The target is the RsbT co-antagonist protein RsbRD N-terminal domain-containing protein from Chlorobiaceae.

Target sequence: MSKTWERVIQENRKDILQRWHERGLGLFAEKMSAGTPVGEALADGMGMILDGFGDGGETCREGVNRLARILAVHPFRPSRSMSLFRELQTILFESASPGADRELCRERIEQITFDAFDSFMEHRELIYKLKVEESRSQMHMLLRRAGT

Starting antibody Fv, with each chain numbered sequentially: VH: EVQLQESGPSLVKPSQTLSLTCSVTGDSITRKAWSWIRKFPGNKLEYMGYIDYSGSTNYHPSLKSRISITRDTSKNQHYLQLSSVTTEDTATYYCANNNLTYWGEGTLVTVSA VL: DIVLTQSPATLSVTPGDSVSLSCRASQSVSYDLHWYQQKSHESPRLLIKYASELHSGIPSRFSGSGSGTDFTLSINSVETEDFGMYFCQQMYTPNVTFGGGTKLEIK

Folding the sequences together gives this model.
Amino acid sequence: MSKTWERVIQENRKDILQRWHERGLGLFAEKMSAGTPVGEALADGMGMILDGFGDGGETCREGVNRLARILAVHPFRPSRSMSLFRELQTILFESASPGADRELCRERIEQITFDAFDSFMEHRELIYKLKVEESRSQMHMLLRRAGT
Amino acid sequence: EVQLQESGPSLVKPSQTLSLTCSVTGDSITRKAWSWIRKFPGNKLEYMGYIDYSGSTNYHPSLKSRISITRDTSKNQHYLQLSSVTTEDTATYYCANNNLTYWGEGTLVTVSA
Amino acid sequence: DIVLTQSPATLSVTPGDSVSLSCRASQSVSYDLHWYQQKSHESPRLLIKYASELHSGIPSRFSGSGSGTDFTLSINSVETEDFGMYFCQQMYTPNVTFGGGTKLEIK
Repeated sequence: MSKTWERVIQENRKDILQRWHERGLGLFAEKMSAGTPVGEALADGMGMILDGFGDGGETCREGVNRLARILAVHPFRPSRSMSLFRELQTILFESASPGADRELCRERIEQITFDAFDSFMEHRELIYKLKVEESRSQMHMLLRRAGT
Repeated sequence: EVQLQESGPSLVKPSQTLSLTCSVTGDSITRKAWSWIRKFPGNKLEYMGYIDYSGSTNYHPSLKSRISITRDTSKNQHYLQLSSVTTEDTATYYCANNNLTYWGEGTLVTVSA
Repeated sequence: DIVLTQSPATLSVTPGDSVSLSCRASQSVSYDLHWYQQKSHESPRLLIKYASELHSGIPSRFSGSGSGTDFTLSINSVETEDFGMYFCQQMYTPNVTFGGGTKLEIK
């Protein structure tokens, strides 16, 4: 009987996380160190996704949201940000033995990617709204000063 | 880049144990599963089994009584042993990774008296 | 064991022809079906993984299709270096199996 994805991840968690974390750090134009606040936040979110991979519970959803927030505040193309989850699939396939349920893994990665896209867009929309509101506030201040 | 190379005797007598070594460079054998495959005369491929990243093994049912796959992580090598060989075990033996994306060059082993 | 039946056993073609090779599984392997090329005195070379994904470095004239039990490898405009053996392989179960092969030879 083939090992479940939860067991594959559990038994090789450190290596899978390290390899996936390196991919995430590679998104940054200048090399991002694993020990920076951003690097540690990526690893924390990635760890949560791995720990909740099999059933997509609250731990996995929180990890997805944390990654999406980090990706959304940086000037990455959405497609490049979402490709990070395809990198996880590649890493998992390389770690698994013959007979692993690869279709189940694909389905899980696809769902995680869609959830990440939704959360990513929510975070980018919020950032934009805050920037627009700040600009409007500054303009109102300037117009009131000029009226006086 | 991952590279694999088989080594061992090319001639084995019937009833003896066939022993082969797979040397891996460019990756640690503790990160992936590693497989043995053989190709018989007549172009028939047979998957023999694997050893995974934890040291657990799985063998083809027809070989389970005669096969052993082991590893030495300090040398980054894994090994195939096939006991009680007959002339029907004459084949080219390959080592490969779990996804069968990287293959060794293969080594022909002939079983004859 | 899952039996993979490849047809035809031999396919004779002229360079420039387009060809299709069939692999039929005795039971569903979902998308866990892969295609290899093996030339004389060489190791198997992965062409297509997971039914339809072109492996890195493989020319785009190779493509794969199918799912479940019926799979096809297509070569658009065969080149002289394409002649050799082609094998399908499944790892849907821990007992990995290969097809019997199709020999692609010059007409």

All structures and binding outcomes described here come from computational prediction rather than measurement.

## Heavy Ser54Phe

Heavy Ser54Phe, in CDR-H2, is predicted to be harmful. The parent's serine only grazes target Lys3 and Glu11, and the mutant cannot be placed reliably on the target. A bulky ring may fit poorly beside these charged residues, although there are no new contacts to confirm this. Serine stays.

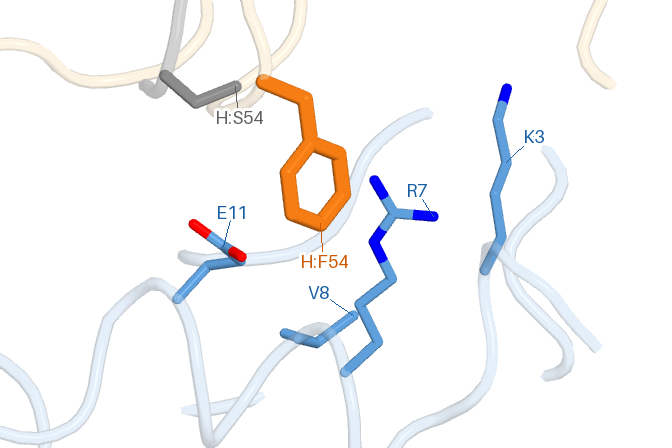
Heavy Ser54Phe near target Lys3, Arg7, Val8 and Glu11, with the old side chain in gray, the new one in orange and target residues in blue. These views use one predicted model apiece and draw its polar contacts as dashes; the text counts only contacts that most of the models share.

## Heavy Tyr50Thr

The modelled interaction gets weaker with heavy Tyr50Thr, also in CDR-H2. Tyrosine lies against Ser97 and Pro98 in a target loop, whereas the mutant has no dependable binding geometry. The short, branched threonine may be a poor substitute against that loop in this parent, and the mutation is dropped.

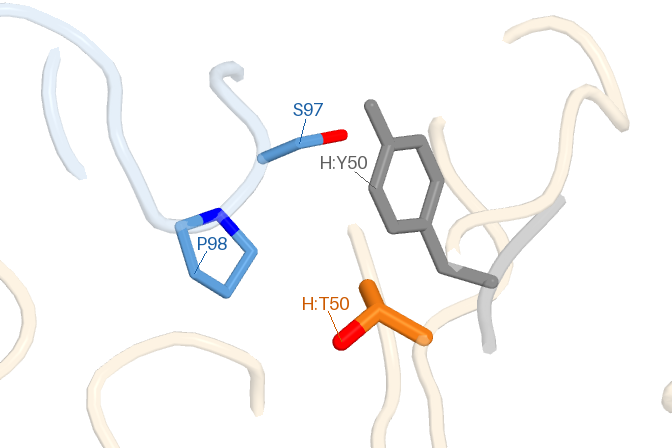
Heavy Tyr50Thr beside target Ser97 and Pro98.

## Heavy Asp52Thr

Heavy Asp52Thr is predicted to be harmful as well. This CDR-H2 aspartate forms a salt bridge with target Lys3, which neutral threonine cannot reproduce. Losing the charge pair is the likely cause, though the mutant's position on the target is uncertain. The parent is unchanged.

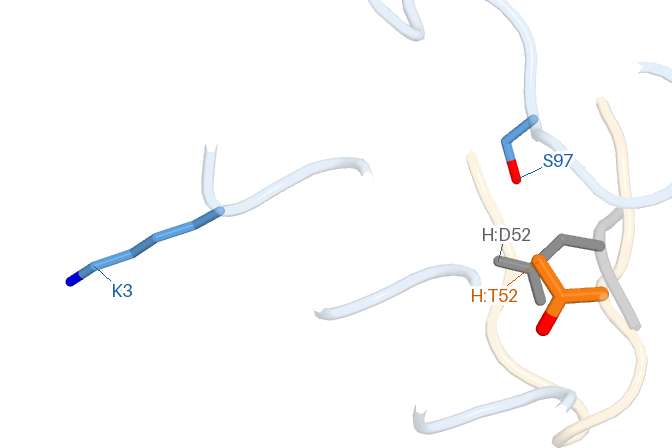
Heavy Asp52Thr with target Lys3 and Ser97.

## Light Met91Arg

With light Met91Arg, in CDR-L3, the modelled interaction gets much weaker. Methionine rests on target Pro98, and its backbone hydrogen-bonds to that of target Gly99. No trustworthy complex emerges for the mutant. One plausible reason is that arginine brings a positive charge close to target Arg102, where it would be repelled. Methionine is kept.

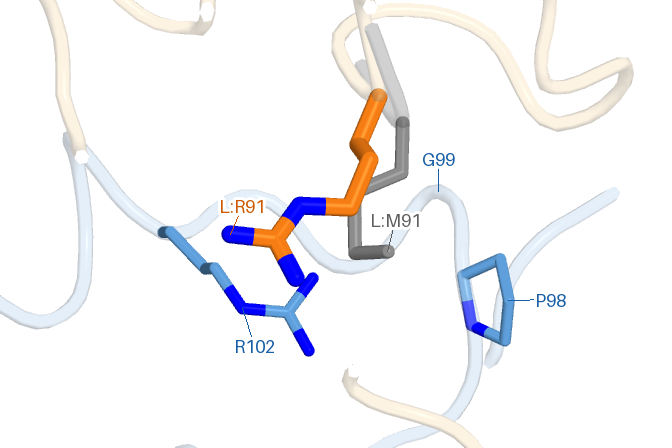
Light Met91Arg laid onto the parent's pose, with target Pro98, Gly99 and Arg102.

## Heavy Asn98Ile

Heavy Asn98Ile, in CDR-H3, is predicted to be very helpful. Asparagine hydrogen-bonds to the target backbone at Phe93, Glu94 and Ala96, where a helix runs into a loop. Isoleucine gives up these bonds and packs against target Ser97 and Pro98.

Elsewhere, light Tyr31 gains contact with target Arg106, and heavy Lys32 no longer sits near the like charge of target Arg19. These shifts may contribute, but the result suggests that covering the proline with a nonpolar side chain is worth more than hydrogen bonds that compete with water. This mutant becomes the parent.

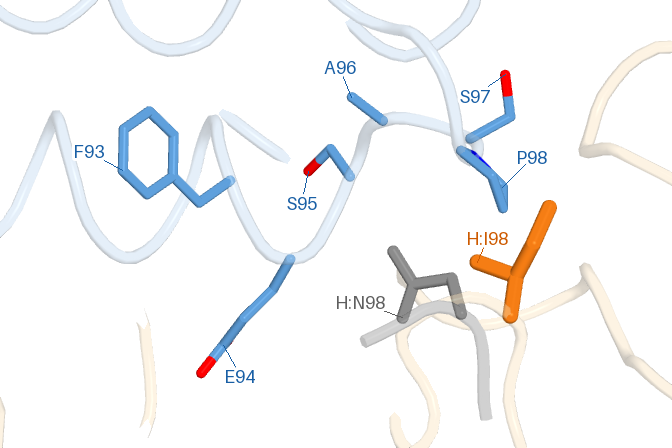
Heavy Asn98Ile alongside the target segment from Phe93 to Pro98.

## Light Tyr50Ile

Light Tyr50Ile, in CDR-L2, is predicted to be harmless but brings no gain. Tyrosine contacts target Phe93 and Arg102 and hydrogen-bonds to the latter, while isoleucine contacts target Phe93 and Arg106.

The salt bridge from light Glu53 to target Arg106 disappears. New contacts may compensate: heavy Asn99 meets target Phe93, light Met91 meets target Arg102, and heavy Tyr102 hydrogen-bonds to target Glu94. The parent is retained.

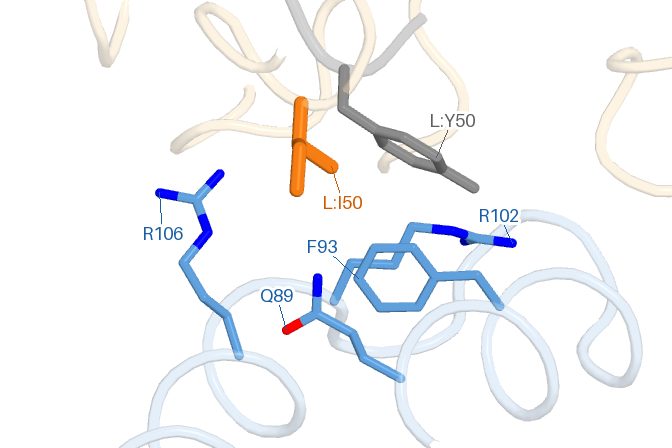
Light Tyr50Ile among target Gln89, Phe93, Arg102 and Arg106.

## Light Tyr50Arg

The modelled interaction stays about the same with light Tyr50Arg. Arginine preserves the packing against target Phe93 and Arg102 and adds a salt bridge to Glu103, but lies near the positive Arg106. Light Tyr31 and light Glu53 lose their contacts with target Arg106, and light Ser30 loses its hydrogen bond to target Glu103. Gains and losses appear to cancel, and tyrosine stays.

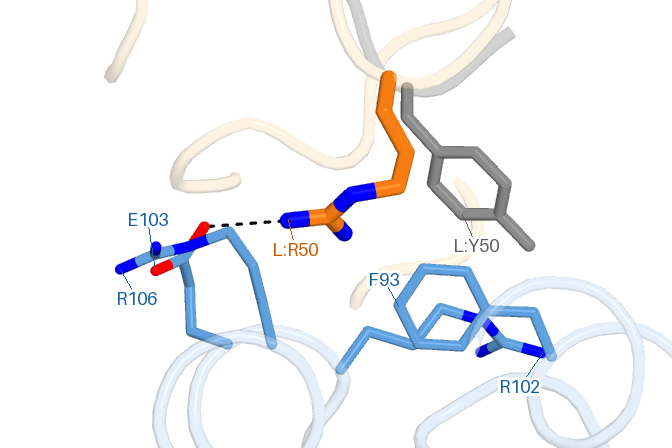
Light Tyr50Arg with target Phe93, Arg102, Glu103 and Arg106.

## Heavy Thr30His

Heavy Thr30His, in CDR-H1, is predicted to be neutral. Neither side chain makes a lasting contact with the target, which probably explains why the change in size and chemistry matters so little. The mutation is not carried forward.

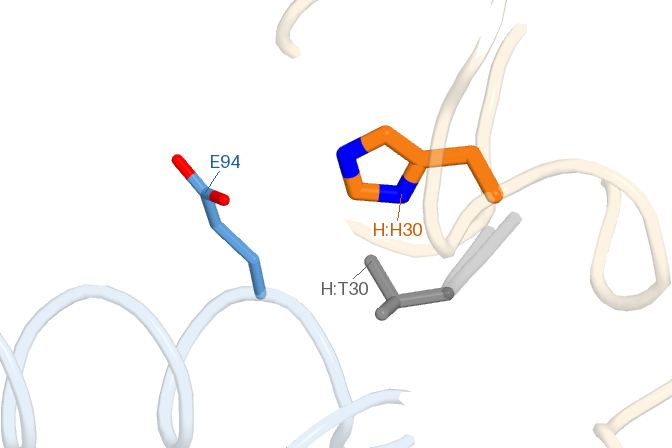
Heavy Thr30His near target Glu94, with the parent laid onto the mutant's pose.

## Light Ser30Tyr

Light Ser30Tyr, in CDR-L1, makes the modelled interaction far weaker. Serine hydrogen-bonds to target Glu103, whereas tyrosine finds no stable partner. Light Tyr31 also loses its packing against target Arg106, and a new hydrogen bond from heavy Asn99 to the backbone of target Glu94 does not make up the difference. Tyrosine presumably carries its hydroxyl too far out to replace that of serine, which is kept.

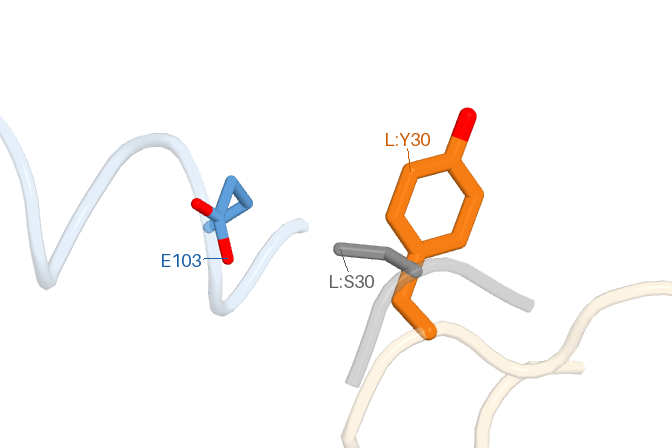
Light Ser30Tyr shown with target Glu103.

## Light Tyr31Arg

The modelled interaction gets stronger with light Tyr31Arg, the next position in CDR-L1. Tyrosine leans on Glu103 and Arg106, neighbors on one face of a target helix. Arginine still packs against target Arg106 and now forms a salt bridge with Glu103.

That pairing seems to outweigh both the closeness of the two arginines and the loss of the salt bridge between light Glu53 and target Arg106. The mutation joins heavy Asn98Ile in the parent.

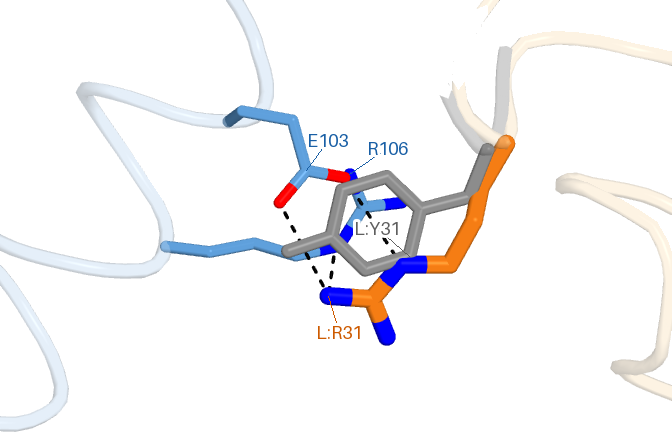
Light Tyr31Arg next to target Glu103 and Arg106.

## Heavy Ser56Glu

Heavy Ser56Glu, in CDR-H2, leaves the modelled interaction essentially unchanged. Serine only brushes target Lys3; glutamate forms a salt bridge with it but also approaches the negative target Glu11. Heavy Ser28 gains a hydrogen bond to target Asp15, and heavy Ile29 packs against the same residue. Repulsion may offset these additions, and the parent keeps serine.

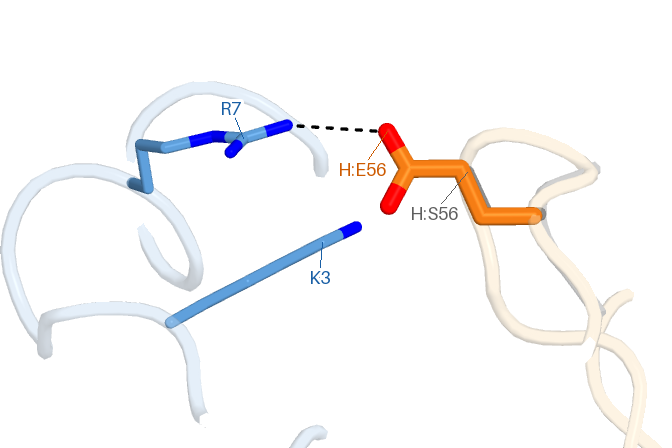
Heavy Ser56Glu with target Lys3 and Arg7.

## Heavy Ile98His

Heavy Ile98His is predicted to be very harmful. It removes the isoleucine that covers target Ser97 and Pro98, and the resulting complex is too uncertain to assign contacts. A flat, polar ring probably matches this surface less well than a branched aliphatic group. Isoleucine remains.

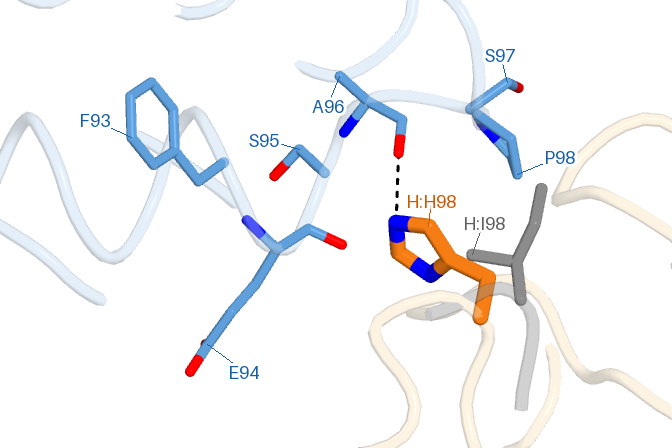
Heavy Ile98His beside target residues Phe93 through Pro98.

## Light Asp32Gln

A much weaker modelled interaction follows from light Asp32Gln, in CDR-L1. Aspartate forms a salt bridge with target Arg102, while glutamate only packs against that residue and hydrogen-bonds to the backbone of target Ala100. Light Glu53 regains its salt bridge to target Arg106, but light Arg31 stops packing there. Target Arg102 appears to need a negative partner at this position, and the mutation is discarded.

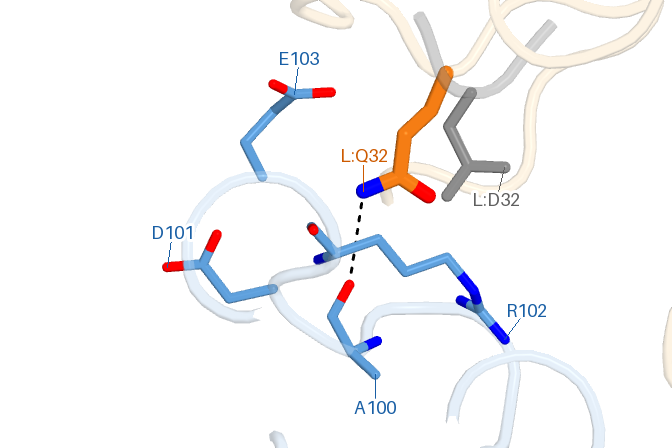
Light Asp32Gln with target Ala100, Asp101, Arg102 and Glu103.

## Heavy Ile98Tyr

Heavy Ile98Tyr is predicted to be strongly harmful. Where isoleucine fits against target Ser97 and Pro98, tyrosine yields no reliable arrangement of the complex. Together with the asparagine and histidine results, this suggests that the site favors a compact nonpolar side chain over polar groups or rings. The parent again keeps isoleucine.

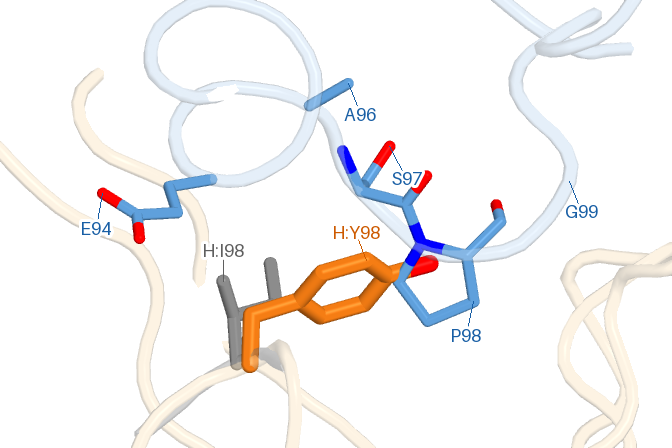
Heavy Ile98Tyr laid onto the parent's pose, with target Glu94 and Ala96 through Gly99.

## Heavy Tyr50Asn

Heavy Tyr50Asn is predicted to be harmless. Tyrosine's packing against target Ser97 and Pro98 shrinks to a glancing contact with Pro98, and heavy Tyr53 loses a hydrogen bond to the backbone of target Glu94.

The contacts do not explain why asparagine is tolerated when threonine is not. The two mutants have different parents, and heavy Ile98, which now covers the same target residues, may make the ring less necessary. With no gain, the parent stands.

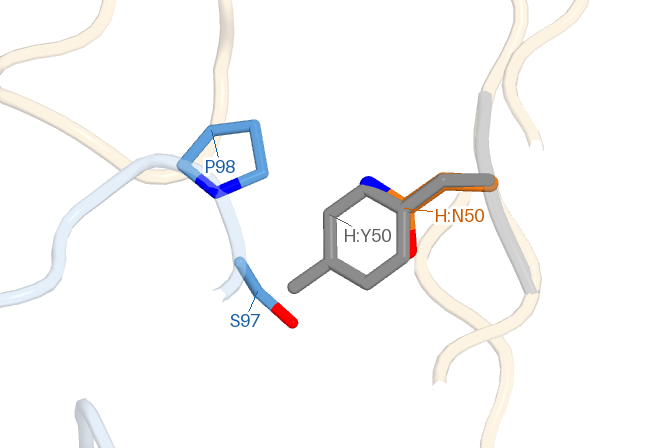
Heavy Tyr50Asn near target Ser97 and Pro98.

## Light Met91Asp

Light Met91Asp is predicted to be helpful. Aspartate keeps methionine's contact with target Pro98 and the backbone hydrogen bond with target Gly99. It adds a salt bridge and a backbone hydrogen bond to target Arg102, which also pairs with light Asp32. Charge complementarity would account for both this gain and the large loss with arginine at the same position. The mutation is kept.

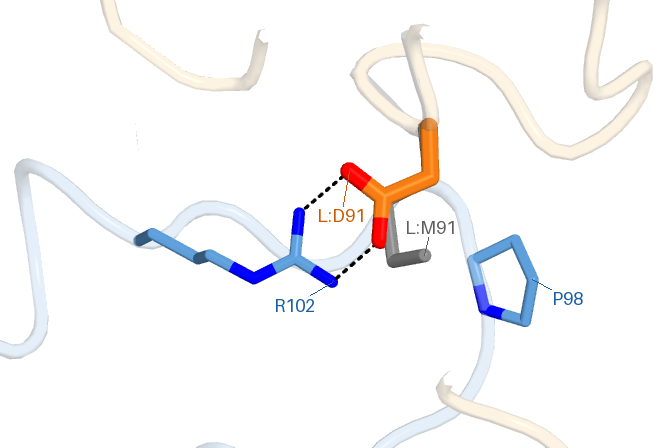
Light Met91Asp with target Pro98 and Arg102.

## The resulting design

The best design combines heavy Asn98Ile, light Tyr31Arg and light Met91Asp. Its modelled interaction is much stronger than that of the starting Fv, and its interface is predicted with confidence.

Final sequence: VH: EVQLQESGPSLVKPSQTLSLTCSVTGDSITRKAWSWIRKFPGNKLEYMGYIDYSGSTNYHPSLKSRISITRDTSKNQHYLQLSSVTTEDTATYYCANINLTYWGEGTLVTVSA VL: DIVLTQSPATLSVTPGDSVSLSCRASQSVSRDLHWYQQKSHESPRLLIKYASELHSGIPSRFSGSGSGTDFTLSINSVETEDFGMYFCQQDYTPNVTFGGGTKLEIK

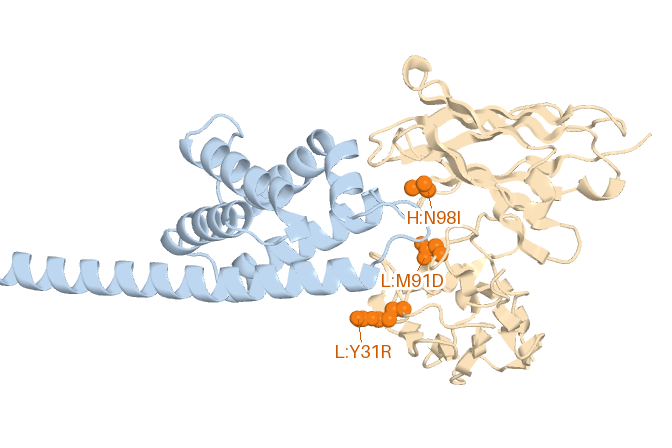
The whole final complex, with the target in pale blue, the binder in pale orange and the side chains that differ from the start as orange spheres.

## What the predictions favor

At target Ser97 and Pro98, the predictions favor compact nonpolar packing, with isoleucine at heavy 98 far ahead of asparagine, histidine and tyrosine. On the following helix they favor matched charges and short polar groups: aspartates at light 32 and light 91 for target Arg102, and arginine at light 31 with serine at light 30 for target Glu103. Near target Lys3, they favor an acid at heavy 52 and a small residue at heavy 54.

Other positions are more permissive. Light 50 accepts tyrosine, isoleucine or arginine, all of which contact target Phe93, and the mutations at heavy 30 and heavy 56 make little difference. Tyrosine is the safer choice at heavy 50, although asparagine is tolerated in a later parent.

The changes to avoid, according to the predictions, are rings at heavy 98, heavy 54 or light 30, a positive charge at light 91, and removal of the negative charge at light 32 or heavy 52.